Target, thioredoxin from a candidate division NC10 bacterium: MQTQEERYVEPVEVSDATFDVEVLKSPVPVLLDCWAPWCGPCQRMLPVMHQLAHDLDGEAKVAKLNVDQNPTVSRALGIQSVPTLLLFRRGKVIGQLLGAAPANQVAAAVRARLKDLTGEV

Starting minibinder: QEYEYDLEFMVKLARKYGFDKLVDEEEFEEIMRKFHKIIEKYYAKRGEKLTEEDLAETLDIFVKIMRYQLEDDN

In silico complex, binder last:
């Protein structure tokens, strides 16, 4: 039986000020949702990202970046369209997904990519 | 203004903040070429001029990202 710790997790809000600490220096992989309030597909992805935070708990941190309110990071990442999902590990972008996708597809892609890179147990 | 998007200006800015000292010469040149291209795309898409301070803040984050990307496994 799994321990009933607090399993209700939500995506971590990231800003220009916290990007280095929360994403680049993260001790665990980070799945970053680059989104904007005016973006309809992004709004539909918010519940998907919430589900992913739960599904990937213990495997990757799920985070979100509002590109309108955080233009410095958005520029530095070269974000051309939203939604864009970026997978970081040890500060490196190791995967990218443009556009909206279902939670199970994203989770499968994240897990597959992490397995390939870590080769380690 | 004439300082926007100019690679020479961005290199001067990078040297002002010491970013050229964080990486070797070949890496610095590659970082600056990529940064210049990203800023050109940003301006072309949005038509918004960036101040020197905006560019420096963006470059600071960009250099951090690129150092991770250029880092080889030993």
């Amino acid at each position: 039986m799994q321990t009933q710790e607090e399993r209700y997790v939500e995506p971590v809000e990231v800003s220009d000020a916290t990007f280095d600490v929360e994403v680049l220096k993260s001790p665990v992989p980070v799945l970053l949702d680059c989104w904007a309030p005016w973006c309809g597909p992004c709004q539909r992805m918010l519940p998907v990202m919430h589900q992913l935070a739960h599904d990937l708990d213990g495997e990757a941190k799920v985070a979100k970046l509002n590109v309108d309110q955080n233009p410095t990071v958005s520029r530095a990442l070269g974000i051309q369209s939203v939604p864009t999902l970026l997978l970081f590990r040890r500060g490196k972008v190791i995967g990218q997904l443009l556009g909206a996708a279902p939670a199970n597809q994203v989770a499968a892609a994240v897990r597959a990519r992490l397995k390939d890179l870590t080769g380690e147990v | 203004q004439e300082y926007e998007y100019d690679l020479e200006f961005m290199v001067k800015l990078a040297r002002k903040y010491g970013f050229d000292k964080l990486v070797d010469e070949e890496e610095f040149e590659e970082i600056m070429r990529k940064f210049h291209k990203i800023i050109e795309k940003y301006y072309a898409k949005r038509g918004e001029k960036l101040t020197e301070e905006d560019l420096a803040e963006t470059l600071d984050i960009f250099v951090k990202i690129m150092r991770y990307q250029l880092e080889d496994d030993n």

The site centred on a hydrophobic patch formed by the target's helical residues F19, L24, V73, A76 and L77. Around it lay D20, R75, the G78–Q80 loop and the stretch from R90 to V93. The binder's third helix covered the patch, while its second helix approached target R75 and Q80. All structures and binding effects described here were computed rather than measured. Each mutant was built on, and compared with, the best design so far, called the working design.

## Mutant 1: Q69Y

Binding-wise, the Q69Y variant was predicted to be impaired. Binder Q69, on the third helix, rested against target K92. Tyrosine kept that contact and added a hydrogen bond to the backbone of target V93, so the contacts did not explain the loss. The edit was dropped.

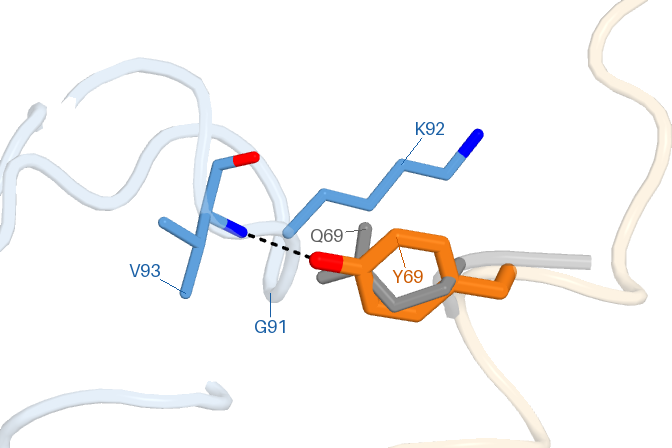
Q69Y beside target G91, K92 and V93, with the old side chain in gray, the new one in orange and target residues in blue. Throughout, dashed lines are the polar contacts of just the one model drawn; a bond that most other predictions lack is treated as absent in the text.

## Mutant 2: D54N+F62M

According to the structural model, D54N+F62M greatly decreased binding. On the binder's third helix, position 54 lost its negative charge but still grazed target R75, and M62 met target A76 as phenylalanine had. Binder Y68 shifted from target G91 toward K25. Losing an acid near arginine or replacing a rigid ring with a flexible chain could each have been costly. Neither edit was kept.

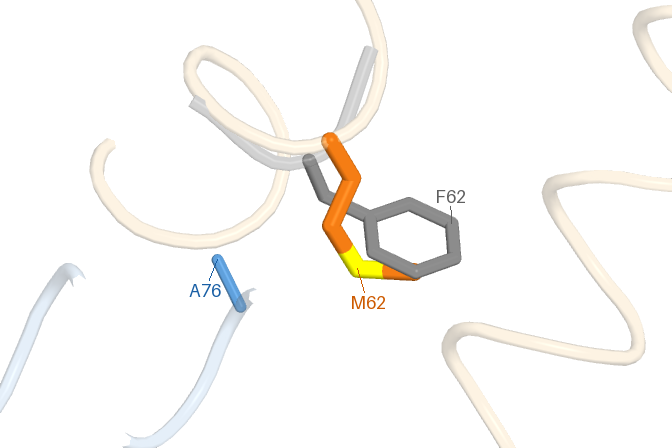
F62M beside target A76.

## Mutant 3: F62W

The sequence containing F62W was predicted to bind more loosely. Tryptophan lay against target A76 just as phenylalanine did, reaching no new partner. The larger ring may have fitted this space less well, and F62 stayed.

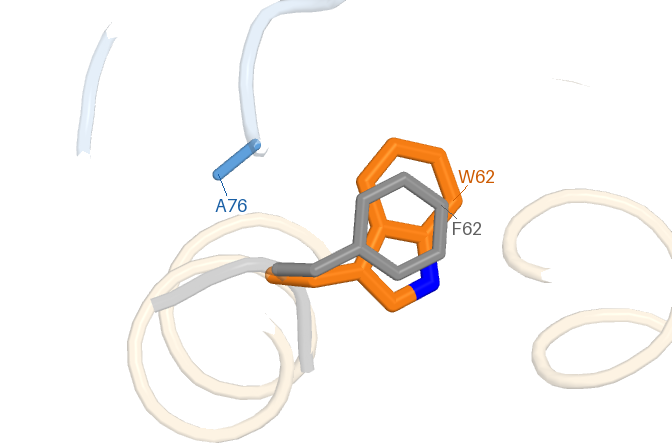
F62W beside target A76.

## Mutant 4: I38V

Once I38V was introduced, the modelled interaction persisted essentially unaltered. Binder I38, on the second helix, only skimmed target R75, A76 and G78, and the shorter valine fell out of reach of A76. Such a marginal contact apparently contributed little. The working design retained isoleucine.

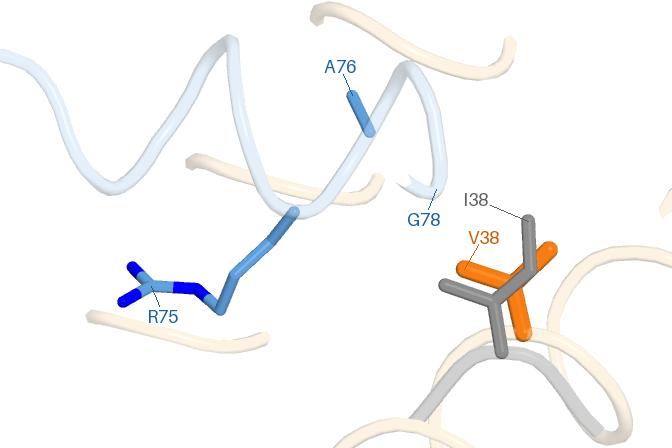
I38V near target R75, A76 and G78.

## Mutant 5: K41N+L50K+D54E

Our model suggested that K41N+L50K+D54E severely hindered recognition of the target. Binder L50, in the loop between the second and third helices, had leaned on target R75, whereas lysine found no steady partner. N41 and E54 remained at the fringes of target Q80 and R75, respectively, and binder D73 gained a salt bridge to target R90. Trading a nonpolar contact for a positive charge near arginine was a plausible cause, though untested alone. All three edits were discarded.

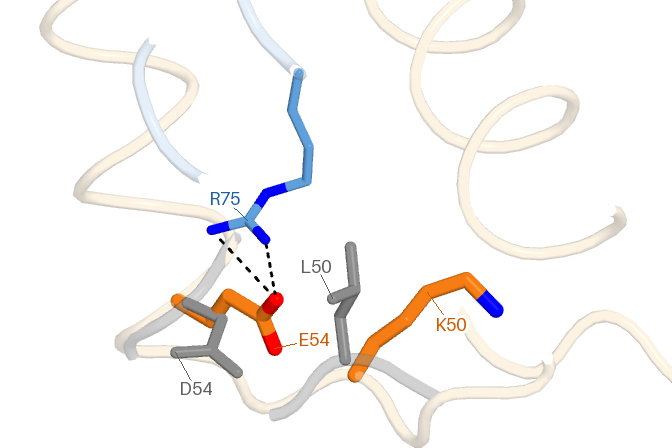
D54E and L50K near target R75.

## Mutant 6: K41R+R46F

Following K41R+R46F, predicted affinity increased. Both positions lay on the binder's second helix. R41 brushed target Q80 as lightly as lysine had, and neither residue at 46 held a steady target contact. The contacts therefore offered no explanation, although removing a positive charge on the helix facing target R75 might have helped. The pair entered the working design.

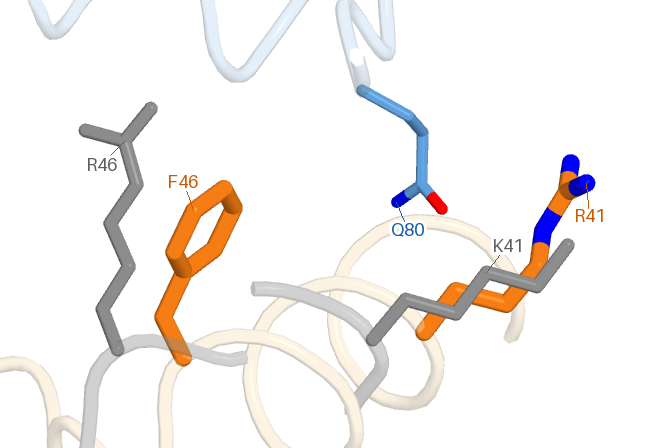
K41R and R46F near target Q80.

## Mutant 7: Q69Y+D72Q

Binding-wise, the Q69Y+D72Q variant was predicted to be badly impaired. Y69 again touched target K92 and hydrogen-bonded to the V93 backbone. In the binder's tail, D72 had been forming a salt bridge with K92. Glutamine instead lay against target R90 and K92 and hydrogen-bonded to the R90 backbone. The loss exceeded that from Q69Y in the earlier design, suggesting that these neutral contacts were a poor exchange for the charge pair. Both edits were dropped.

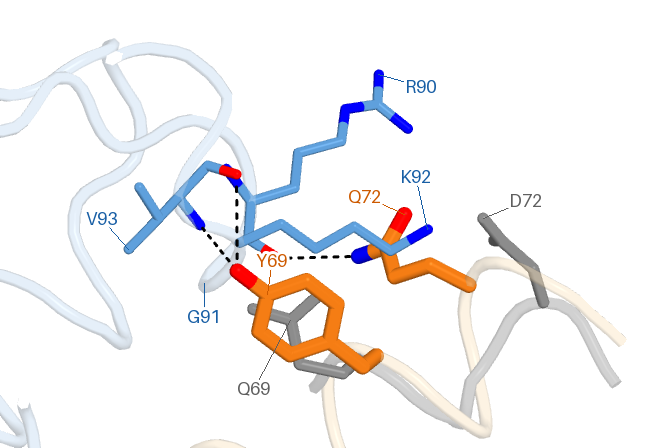
Q69Y and D72Q beside target R90, G91, K92 and V93.

## Mutant 8: Q69W+D72E

According to the structural model, Q69W+D72E decreased binding. W69 kept the contact with target K92, but E72, although still acidic, lost the salt bridge and only grazed that lysine. The longer side chain may have misplaced the charge, or another aromatic at 69 may have been unwelcome. The working design was unchanged.

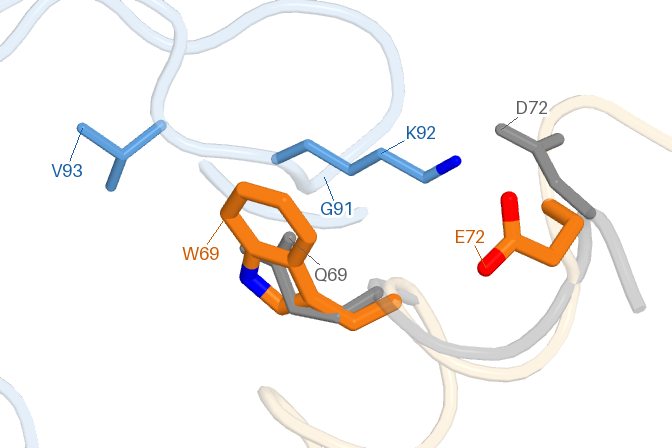
Q69W and D72E beside target G91, K92 and V93.

## Mutant 9: I61T+I65V

The sequence containing I61T+I65V was expected to bind more loosely. These third-helix isoleucines covered the hydrophobic patch, I61 touching target F19, T72, V73 and A76, and I65 touching F19, L24, A76 and L77. T61 lost T72, V65 lost A76, and binder K45 lost its hydrogen bond to the target Q80 backbone. Smaller side chains, one of them polar, probably covered the patch less completely. Both isoleucines stayed.

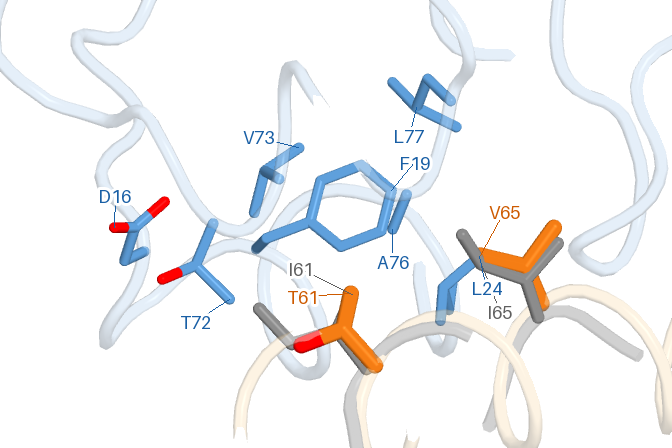
I61T and I65V over target F19, L24, T72, V73, A76 and L77.

## Mutant 10: Y42R

Once Y42R was introduced, the predicted interaction remained about as strong. Binder Y42, on the second helix, lay along target R75. Arginine did too, bringing like charges close but adding a hydrogen bond to the target I79 backbone. Elsewhere, binder E48 formed a salt bridge with R75, F46 reached target Q80, and the E71 backbone hydrogen-bonded to target K92. These gains may have merely balanced the repulsion. The edit was not adopted here.

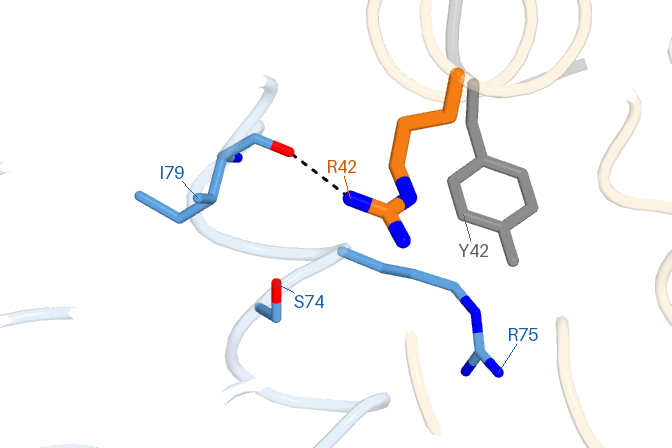
Y42R beside target S74, R75 and I79.

## Mutant 11: I38L

Our model suggested that I38L enhanced recognition of the target. Where isoleucine had skimmed target R75, A76 and G78, leucine settled against A76, although binder K45 lost its hydrogen bond to the target Q80 backbone. Leucine branches farther from the backbone than isoleucine or valine, which probably let it reach the alanine properly. I38L was carried forward.

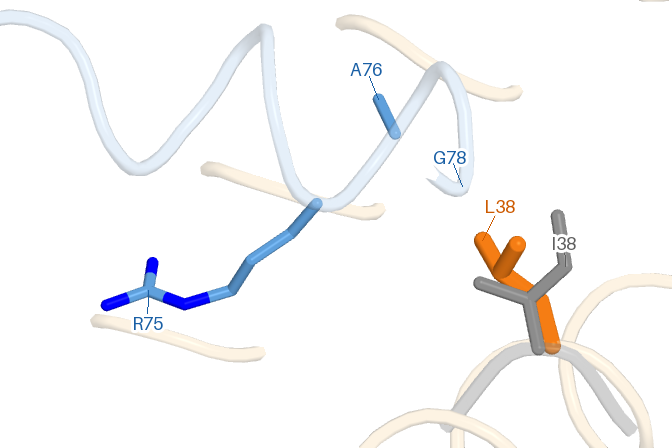
I38L near target R75, A76 and G78.

## Mutant 12: K45E

Following K45E, computed affinity decreased. Binder K45, on the second helix, still rested against target Q80, whereas glutamate scarcely reached it. In this setting the shorter side chain seemed to give up a contact without replacing it, so lysine was retained.

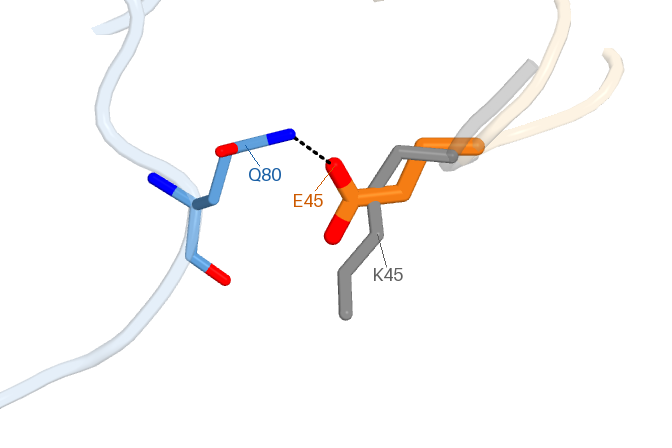
K45E beside target Q80.

## Mutant 13: T58D+Y68W

Binding-wise, the T58D+Y68W variant was predicted to be severely impaired. Both positions lay on the binder's third helix. T58 had hydrogen-bonded to target R75 and nestled against R75 and A76, while Y68 had covered target L24 and G91. The mutant could not be placed reliably on the target, leaving its contacts unknown. A charge next to A76 or an oversized ring at 68 might have been responsible. Neither edit was kept.

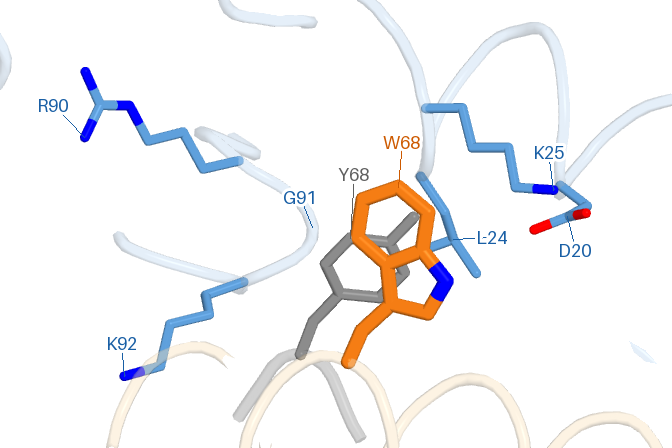
Y68W with target D20, L24, K25, R90, G91 and K92.

## Mutant 14: Y42R+K45E+L50P

According to the structural model, Y42R+K45E+L50P increased binding. R42 again sat close to the like charge of target R75 and hydrogen-bonded to the target I79 backbone. E45 now hydrogen-bonded to target Q80, and P50 preserved leucine's contact with R75. Binder I39 and E48 also closed in on R75, and F46 on Q80.

Alone, Y42R had been neutral in an earlier design and K45E unfavorable. Proline may have stiffened the loop, or E45 may have offset the charge of R42 one helical turn away, but L50P was never tested separately. All three edits joined the working design.

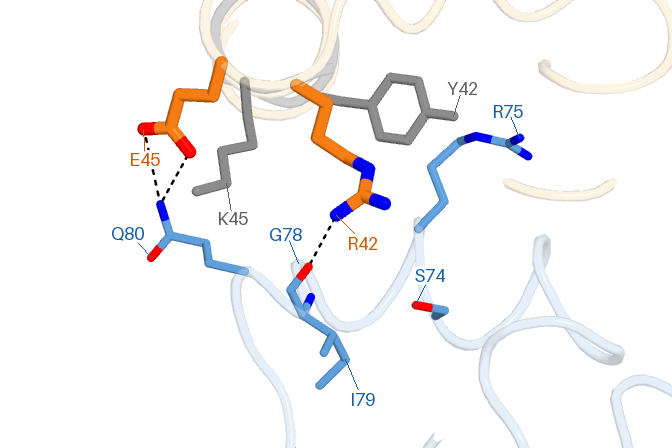
Y42R and K45E beside target R75, G78, I79 and Q80.

## Mutant 15: T58I

The sequence containing T58I was predicted to bind far more loosely. Isoleucine kept the contacts with target R75 and A76 and reached T72, but could not supply threonine's hydrogen bond to R75. Binder I39 and R42 lost contact with that arginine, while F46 gained it. The threonine hydroxyl probably helped hold R75 in place among its binder neighbors. T58 stayed.

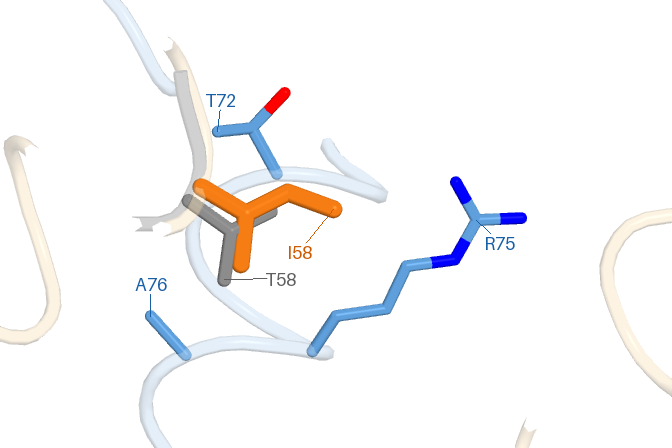
T58I beside target T72, R75 and A76.

## Mutant 16: D6I+T51N+I61V

Once D6I+T51N+I61V was introduced, the modelled interaction weakened. Binder loop positions 6 and 51 had no steady target contact before or after. V61 still touched target F19 and A76 but no longer reached T72 or V73. As in mutant 9, reduced coverage of the patch was a likely cause, although effects from the loop edits could not be excluded. None was kept.

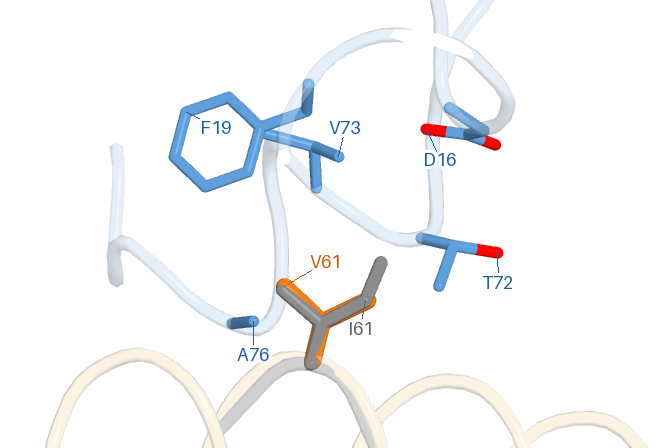
I61V beside target F19, T72, V73 and A76.

## Mutant 17: R41N

Our model suggested that R41N hindered recognition of the target. In the current working design, binder R41 had come to rest against target Q80. Asparagine made no steady target contact, presumably being too short to span the gap. Arginine was retained.

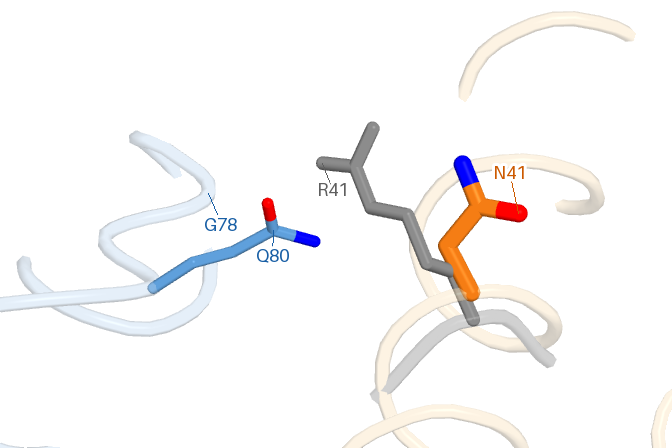
R41N near target G78 and Q80.

## Mutant 18: F9G

Following F9G, predicted affinity decreased. Position 9, on the binder's first helix, made no steady target contact with either residue, so any effect was probably indirect. Glycine favors helices poorly, and removing the ring may have loosened the binder's own fold. The edit was dropped.

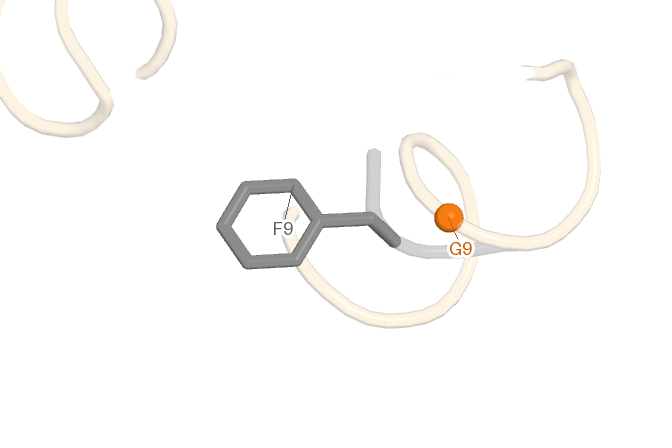
F9G, with no target residue close enough to be drawn.

## The resulting design

Mutant 14 was the best design overall, carrying I38L+K41R+Y42R+K45E+R46F+L50P. It was predicted to bind far better than the starting minibinder, with a confidently modelled interface.

Final sequence: QEYEYDLEFMVKLARKYGFDKLVDEEEFEEIMRKFHKLIERRYAEFGEKPTEEDLAETLDIFVKIMRYQLEDDN

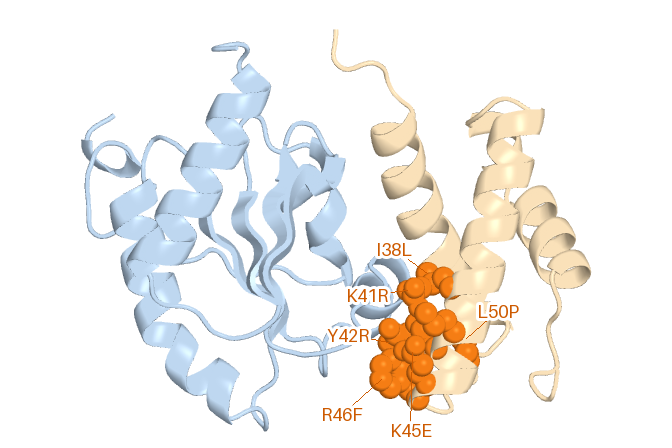
The final complex, with the target in pale blue, the binder in pale orange and side chains that differ from the start as orange spheres.

## What the target wanted

The predictions favored full-sized nonpolar side chains over the target's hydrophobic patch: binder I61 and I65 across F19 and its neighbors, with F62 and L38 against A76. Binder Y68 covered target L24, and K64 paired with target D20, though neither was tested alone.

At target R75, they favored the small hydrogen-bonding T58, surrounded by binder I39, R42, P50 and the salt-bridging E48. Near target I79 and Q80, they favored a long side chain at binder 41, along with R42, E45 and F46, which were gained only in combinations. At target K92, glutamine at binder 69 and aspartate at 72 fared better than the replacements tried.

The changes to avoid were large aromatics at binder 69, tryptophan at 62, isoleucine at 58, asparagine at 41 and glycine at 9. On the weaker evidence of combined edits, smaller side chains at 61 and 65 and lysine at 50 were also disfavored.